Substitutions in a minibinder against a DinB family protein

The target is a DinB family protein.

Target sequence: MAAYNAWQNGSLMSAADTLTEAARQEDRAAFFGSIQRTFSHLLWADTLWMSRFDRWDKPAGGIAESVQFVEDWDQLCALRADADAMIRNWAKKLDEGAVEGRLAWHSGALGRDVEKPLAVCITHFFNHQTHHRGQIHAMLTAAGARPGDTDLFAMPEAP

Starting binder sequence: QPFNPHNLTADERAVKREFLRVHRFRQIYMKAKAIVDAKGKKASADDLQDYADAENFLNESIAALKEAAKFVSPKMFLDIFRNVMLGQ

This is the structural model for those sequences.
Amino acid sequence: MAAYNAWQNGSLMSAADTLTEAARQEDRAAFFGSIQRTFSHLLWADTLWMSRFDRWDKPAGGIAESVQFVEDWDQLCALRADADAMIRNWAKKLDEGAVEGRLAWHSGALGRDVEKPLAVCITHFFNHQTHHRGQIHAMLTAAGARPGDTDLFAMPEAP
Amino acid sequence: QPFNPHNLTADERAVKREFLRVHRFRQIYMKAKAIVDAKGKKASADDLQDYADAENFLNESIAALKEAAKFVSPKMFLDIFRNVMLGQ
């Protein structure tokens, strides 16, 4: 799943690059308003989950500030690429071992400590990415951009 | 001409993005190396793995930067370097 997510993030970022900065920032009545705000939230959420999975530093700010986590488009693109490379490396190590046990963390959103099966947390992590990419894809096509294929089986194989 | 980070060609933006990646992976690498150096023989398996991963990510980002750099002038390359790596 990590390779698919990196491929799709790259496809959506490339499509967004064909738009002007104003078009990426335009409020399109999406849940987080704009293309850029939704990408920013997605990176923030991924960073937060990876702080729990793989000891990454927690992102600055809470969920309310997540849409402003990275405001510069070039920096957002670079950080997304870095995150995807690191997530793929982490997932490769998971594929080499069993995904067992539980994950414990303090949930700021719930205001309490929680403990859940690790496999379920990882499933939620990838589902959350797909959910917000669906929102971004819809905004991109409405703006006249052309995202690439989304079918898993259309993904190029790695050399 | 004065450097303007908000008026770059697509090739120049690609170099800027690769510099941003190198800058962050260099910071990650330096932090991971400092932990291993400070602990010496007491470095955990996680500490050593984080250091190895950071070195690989840094090397990969430098390679990507070299490829992107082929499409920009040496002057623009240096201007982007100063802006991203030196905060200028």

All structures and binding outcomes here are computed predictions, and none has been measured in an experiment.

Trial 1 makes R21->V and F57->W in the starting binder, our first reference. R21 lies against target A78 and A81 and forms a salt bridge with D82, while F57 rests on target A85, M86 and N89. Should this variant bind worse than the reference?

Prediction: Yes, far worse. The binder cannot be placed reliably on the target, so contacts offer no explanation, and neither substitution can be singled out.

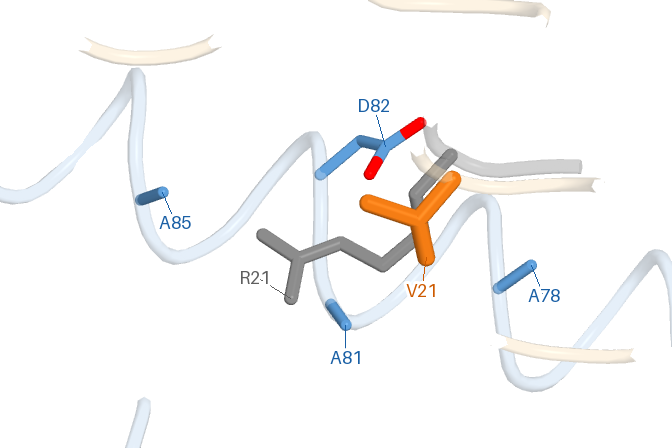
Binder R21->V near target A78, A81 and D82, with the old side chain gray, the new one orange and target residues blue. Each close-up shows one of several predicted models, with close polar atoms joined by dashes; some don't hold up in repeat predictions, and the text doesn't count them.

Trial 2 combines F25->Y and F57->L. Binder F25 sits against target D82 and M86, and binder F57 also touches that methionine. Does the pair compromise binding?

Prediction: Yes, severely. Again no dependable bound arrangement emerges. The added hydroxyl, the lost ring or both may fit poorly around target M86.

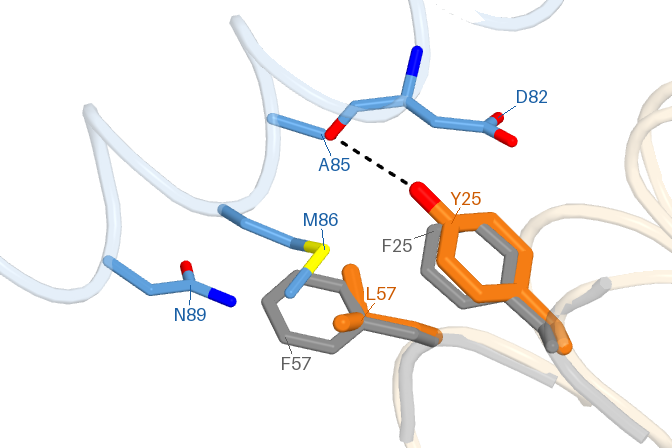
Binder F25->Y and F57->L near target D82, A85, M86 and N89.

Trial 3 pairs R21->V with I28->M. Binder R21 bridges to target D82, and I28 only grazes target M86. Is this a stronger binder, a weaker binder or no change?

Prediction: A weaker binder. V21 touches target A78 and D82, and M28 settles on target M86. Binder R24 takes over the salt bridge, while L20 loses target Q75. Placing a nonpolar valine beside a carboxylate may contribute, but its effect is not isolated.

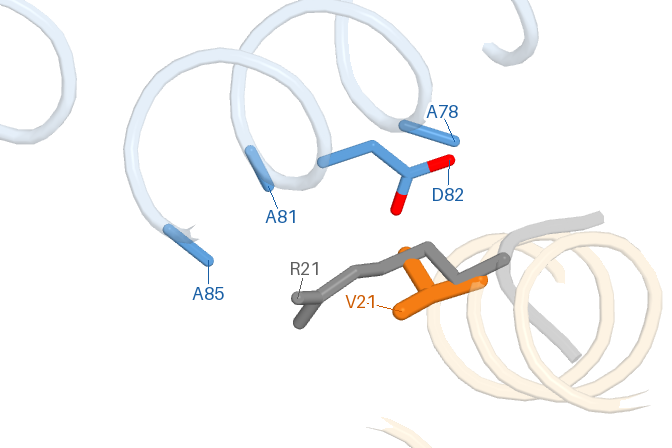
Binder R21->V near target A78, A81, D82 and A85.

Trial 4 makes R21->S alone, replacing the first-helix arginine that reaches target A78, A81 and D82. Should we expect worse binding than the reference?

Prediction: No, it should bind better, and this variant becomes the reference. S21 hydrogen bonds to target D82. A small polar residue may satisfy that carboxylate without crowding the interface or immobilizing a long, flexible side chain.

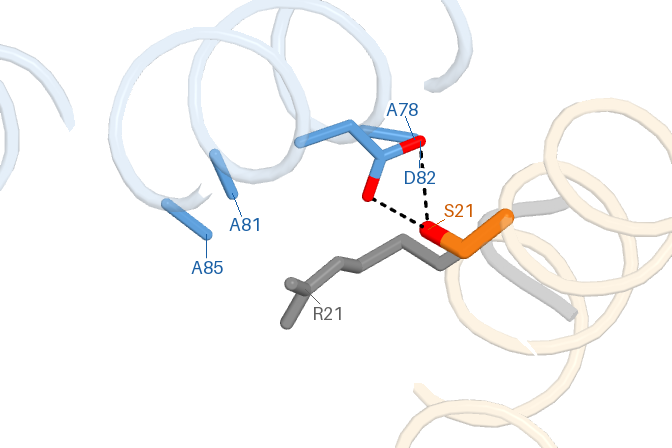
Binder R21->S near target A78, A81 and D82.

Trial 5 makes L20->A and D53->E. L20 contacts target D74, Q75 and A78, while D53 hydrogen bonds to target N89 and pairs with target K93. Is binding compromised?

Prediction: No, it is about the same, and the reference stays. A20 retains only target Q75, while E53 preserves the aspartate's interactions. Binder K31 gains packing on target D57, and binder Q49 loses target K93. The leucine's bulk seems dispensable here.

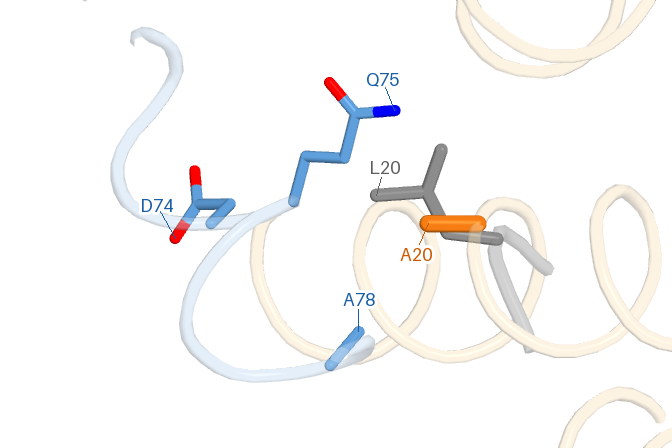
Binder L20->A near target D74, Q75 and A78.

Trial 6 makes D46->Q and F57->N in the binder's second helix. D46 forms a salt bridge with target R55, and F57 covers target A85, M86 and N89. Which bin fits: stronger, weaker or unchanged?

Prediction: Weaker. Q46 hydrogen bonds to target D54, and binder D47 picks up the bridge to target R55. N57 only brushes target M86 and N89, and binder D53 loses its hydrogen bond. Lost aromatic packing is a plausible cause, though both substitutions could matter.

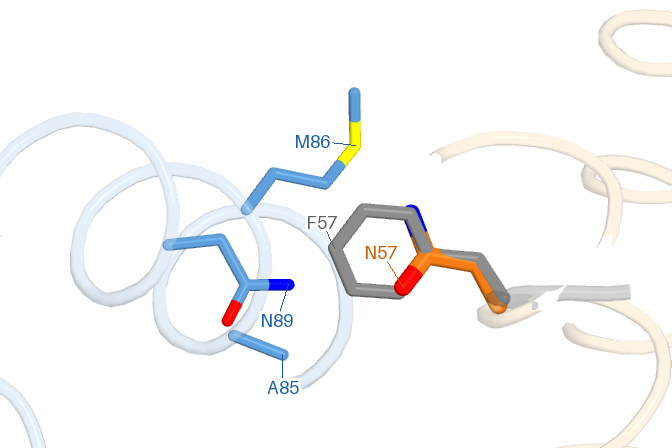
Binder F57->N near target A85, M86 and N89.

Trial 7 makes F25->R and F57->S, replacing the binder rings that meet target M86. Should this variant bind worse than the reference?

Prediction: Yes, far worse. The model finds no convincing placement for the binder. Charged and small polar residues are probably poor substitutes for rings against a hydrophobic methionine.

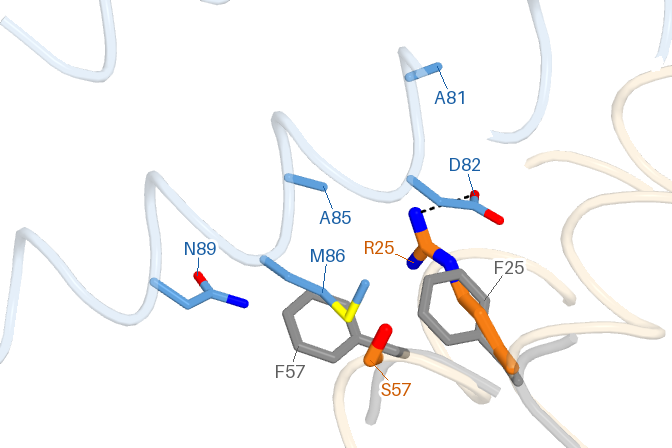
Binder F25->R and F57->S near target D82, A85, M86 and N89.

Trial 8 makes I28->P and D53->P. In the reference, I28 rests on target M86, and D53 engages target N89 and K93. Do these substitutions compromise binding?

Prediction: Yes, greatly. P28 makes no lasting contact, and P53 hardly reaches target N89. Binder K31 and D46 also lose their salt bridges to target D57 and R55. Proline cannot donate a backbone hydrogen bond, so distortion of either helix could explain these distant losses.

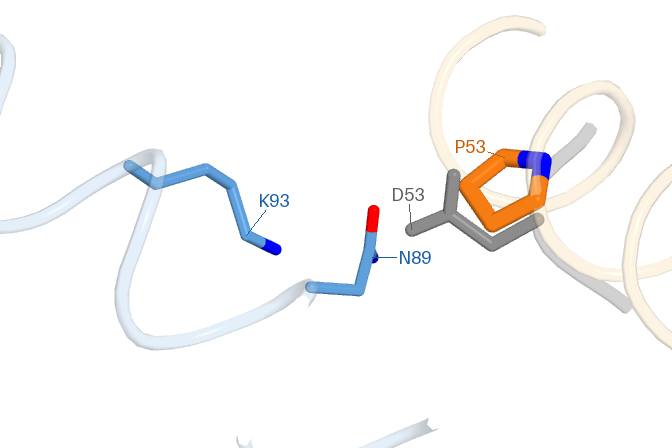
Binder D53->P near target N89 and K93.

Trial 9 makes K31->N and F57->E. Binder K31 pairs with D57 in a target loop, and binder F57 lies on target A85, M86 and N89. Is the result stronger, weaker or unchanged?

Prediction: Much weaker. N31 has no stable partner, and E57 keeps only target M86. Binder I28 and Q49 lose their packing, although R24 gains a bridge to target D82. Losing the lysine's ion pair and putting charge on a hydrophobic patch may both be costly.

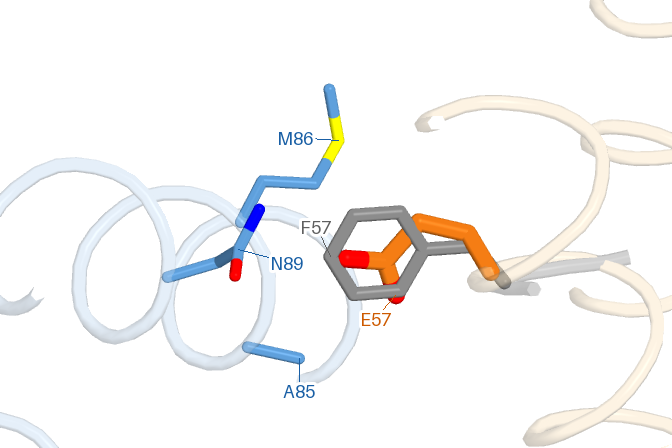
Binder F57->E near target A85, M86 and N89.

Trial 10 makes D46->R and F57->I. D46 pairs with target R55, and F57 spans target A85, M86 and N89. Would this variant bind worse than the reference?

Prediction: Yes, far worse. R46 forms a salt bridge with target D54 and hydrogen bonds to its backbone, but sits near the positive target R55. I57 only skims the ring's former partners, and binder D53 loses its bond to target N89. Hydrophobicity alone may be insufficient at position 57, though this trial cannot separate the substitutions.

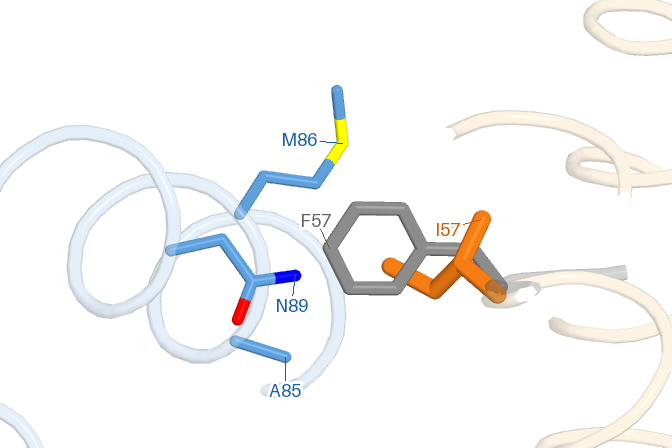
Binder F57->I near target A85, M86 and N89.

Trial 11 makes K16->N and F25->K. K16 forms salt bridges with target D72 and D74, and F25 leans on target D82 and M86. Does binding suffer?

Prediction: Yes, heavily. N16 scarcely touches target D74. K25 gains a salt bridge with target D82, but both it and binder I28 lose their packing on target M86. The new ion pair apparently cannot repay the lost bridges and nonpolar contact.

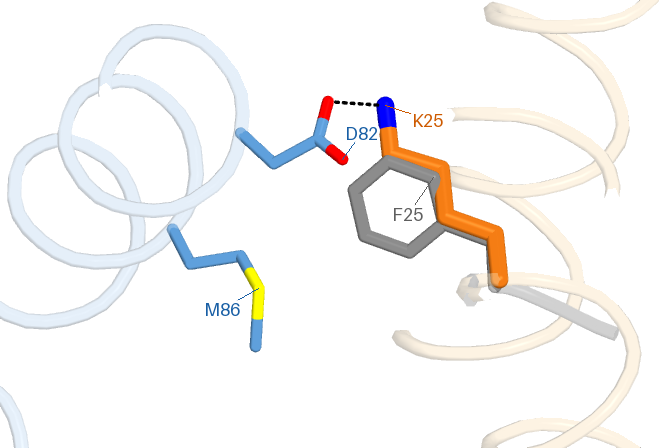
Binder F25->K near target D82 and M86.

Trial 12 makes R17->W alone. Binder R17 bridges to target D17 and D74 and touches target C77. Where does it belong: stronger, weaker or no change?

Prediction: Weaker. W17 lies against the same residues and hydrogen bonds to target D74, while binder R13 picks up a bridge to target D17. This acidic site likely prefers a positive charge to a large neutral ring.

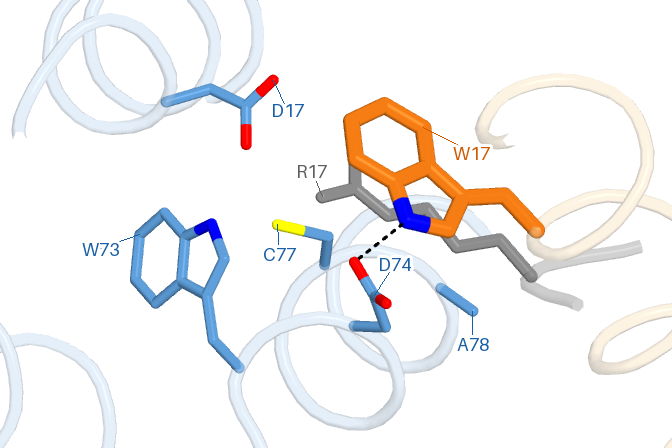
Binder R17->W near target D17, D74 and C77.

Trial 13 makes R24->H and D46->R. R24 lightly brushes target L79 and D82, and D46 pairs with target R55. Should this variant bind worse than the reference?

Prediction: No, it should bind better, and both substitutions join S21 in the new reference. H24 fits against target L79 and D82, hydrogen bonding to the latter. R46 again engages target D54, binder D47 bridges to target R55, and binder L20 loses target A78. Either substitution could supply the gain. Since R46 is tolerated here, F57->I is the likelier cause of the drop in trial 10.

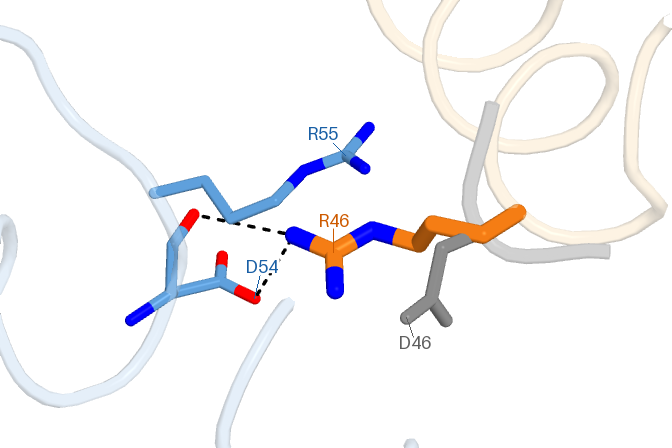
Binder D46->R near target D54 and R55.

Trial 14 makes K16->R and L20->Y. K16 bridges to target D72 and D74, and L20 touches target D74 and Q75. Does this pair compromise binding?

Prediction: It doesn't; it strengthens it, and this variant becomes the reference. R16 keeps the salt bridges, Y20 extends the packing to target D72, and binder R13 now meets target D74. Broader coverage with the charge preserved may explain the gain, which belongs to the pair.

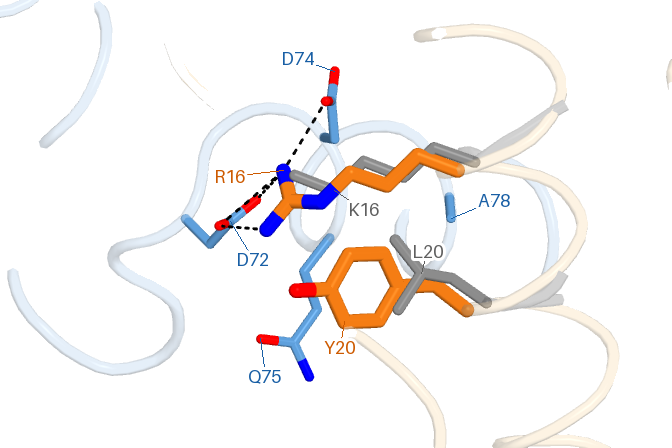
Binder L20->Y and K16->R near target D72, D74 and Q75.

Trial 15 makes R46->P and D53->T. R46 contacts target D54 and R55, and D53 interacts with target N89 and K93. Is this a stronger binder, a weaker binder or no change?

Prediction: Essentially no change, so the reference stays. P46 keeps only packing against target R55, and T53 just grazes target N89. The contacts do not explain why so little is lost. These polar interactions may be worth little, and position 46, near the start of its helix, may accommodate proline.

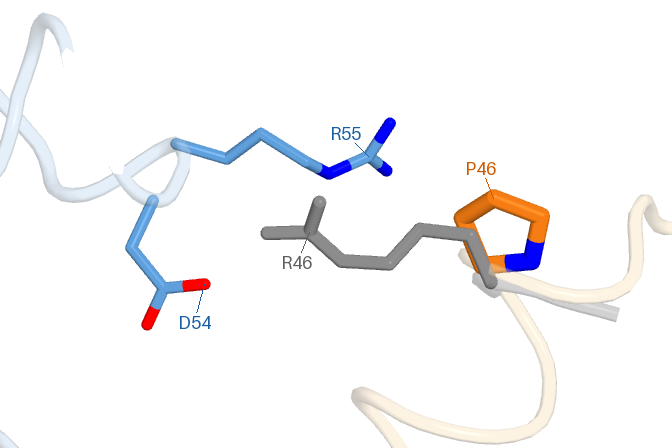
Binder R46->P near target D54 and R55.

The best design overall comes from trial 14 and carries K16->R, L20->Y, R21->S, R24->H and D46->R. It is predicted to bind far better than the start, with a confidently modelled interface.

Final binder sequence: QPFNPHNLTADERAVRREFYSVHHFRQIYMKAKAIVDAKGKKASARDLQDYADAENFLNESIAALKEAAKFVSPKMFLDIFRNVMLGQ

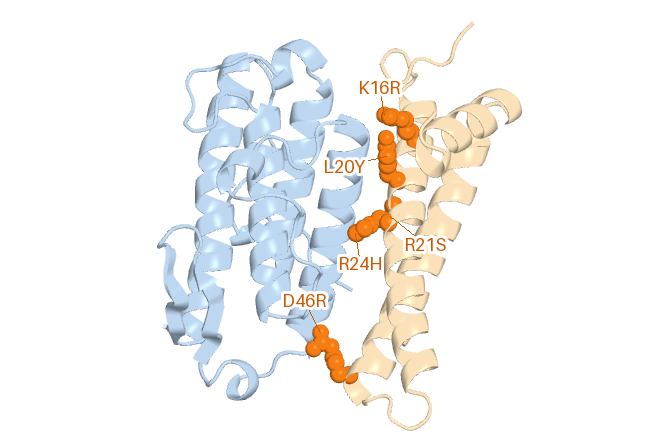
The final complex, with the target pale blue, the binder pale orange and side chains that differ from the start as orange spheres.

For this target, the predictions favor phenylalanines at binder positions 25 and 57, joined by I28 around target M86. Every variant replacing either ring is predicted to bind worse, although each carries a second substitution. They also favor positive side chains at binder positions 16 and 17, facing target D17, D72 and D74, and the best design retains K31 opposite target D57.

Near target D82, the preference is for a small hydrogen-bonding residue, serine, at binder position 21. Binder H24 with R46, and Y20 with R16, are favored as pairs, though positions 20, 46 and 53 tolerate some variety. The predictions argue against removing the aromatic rings, neutralizing the positive residues that face the acidic patch, or placing proline deep within the binder's helices.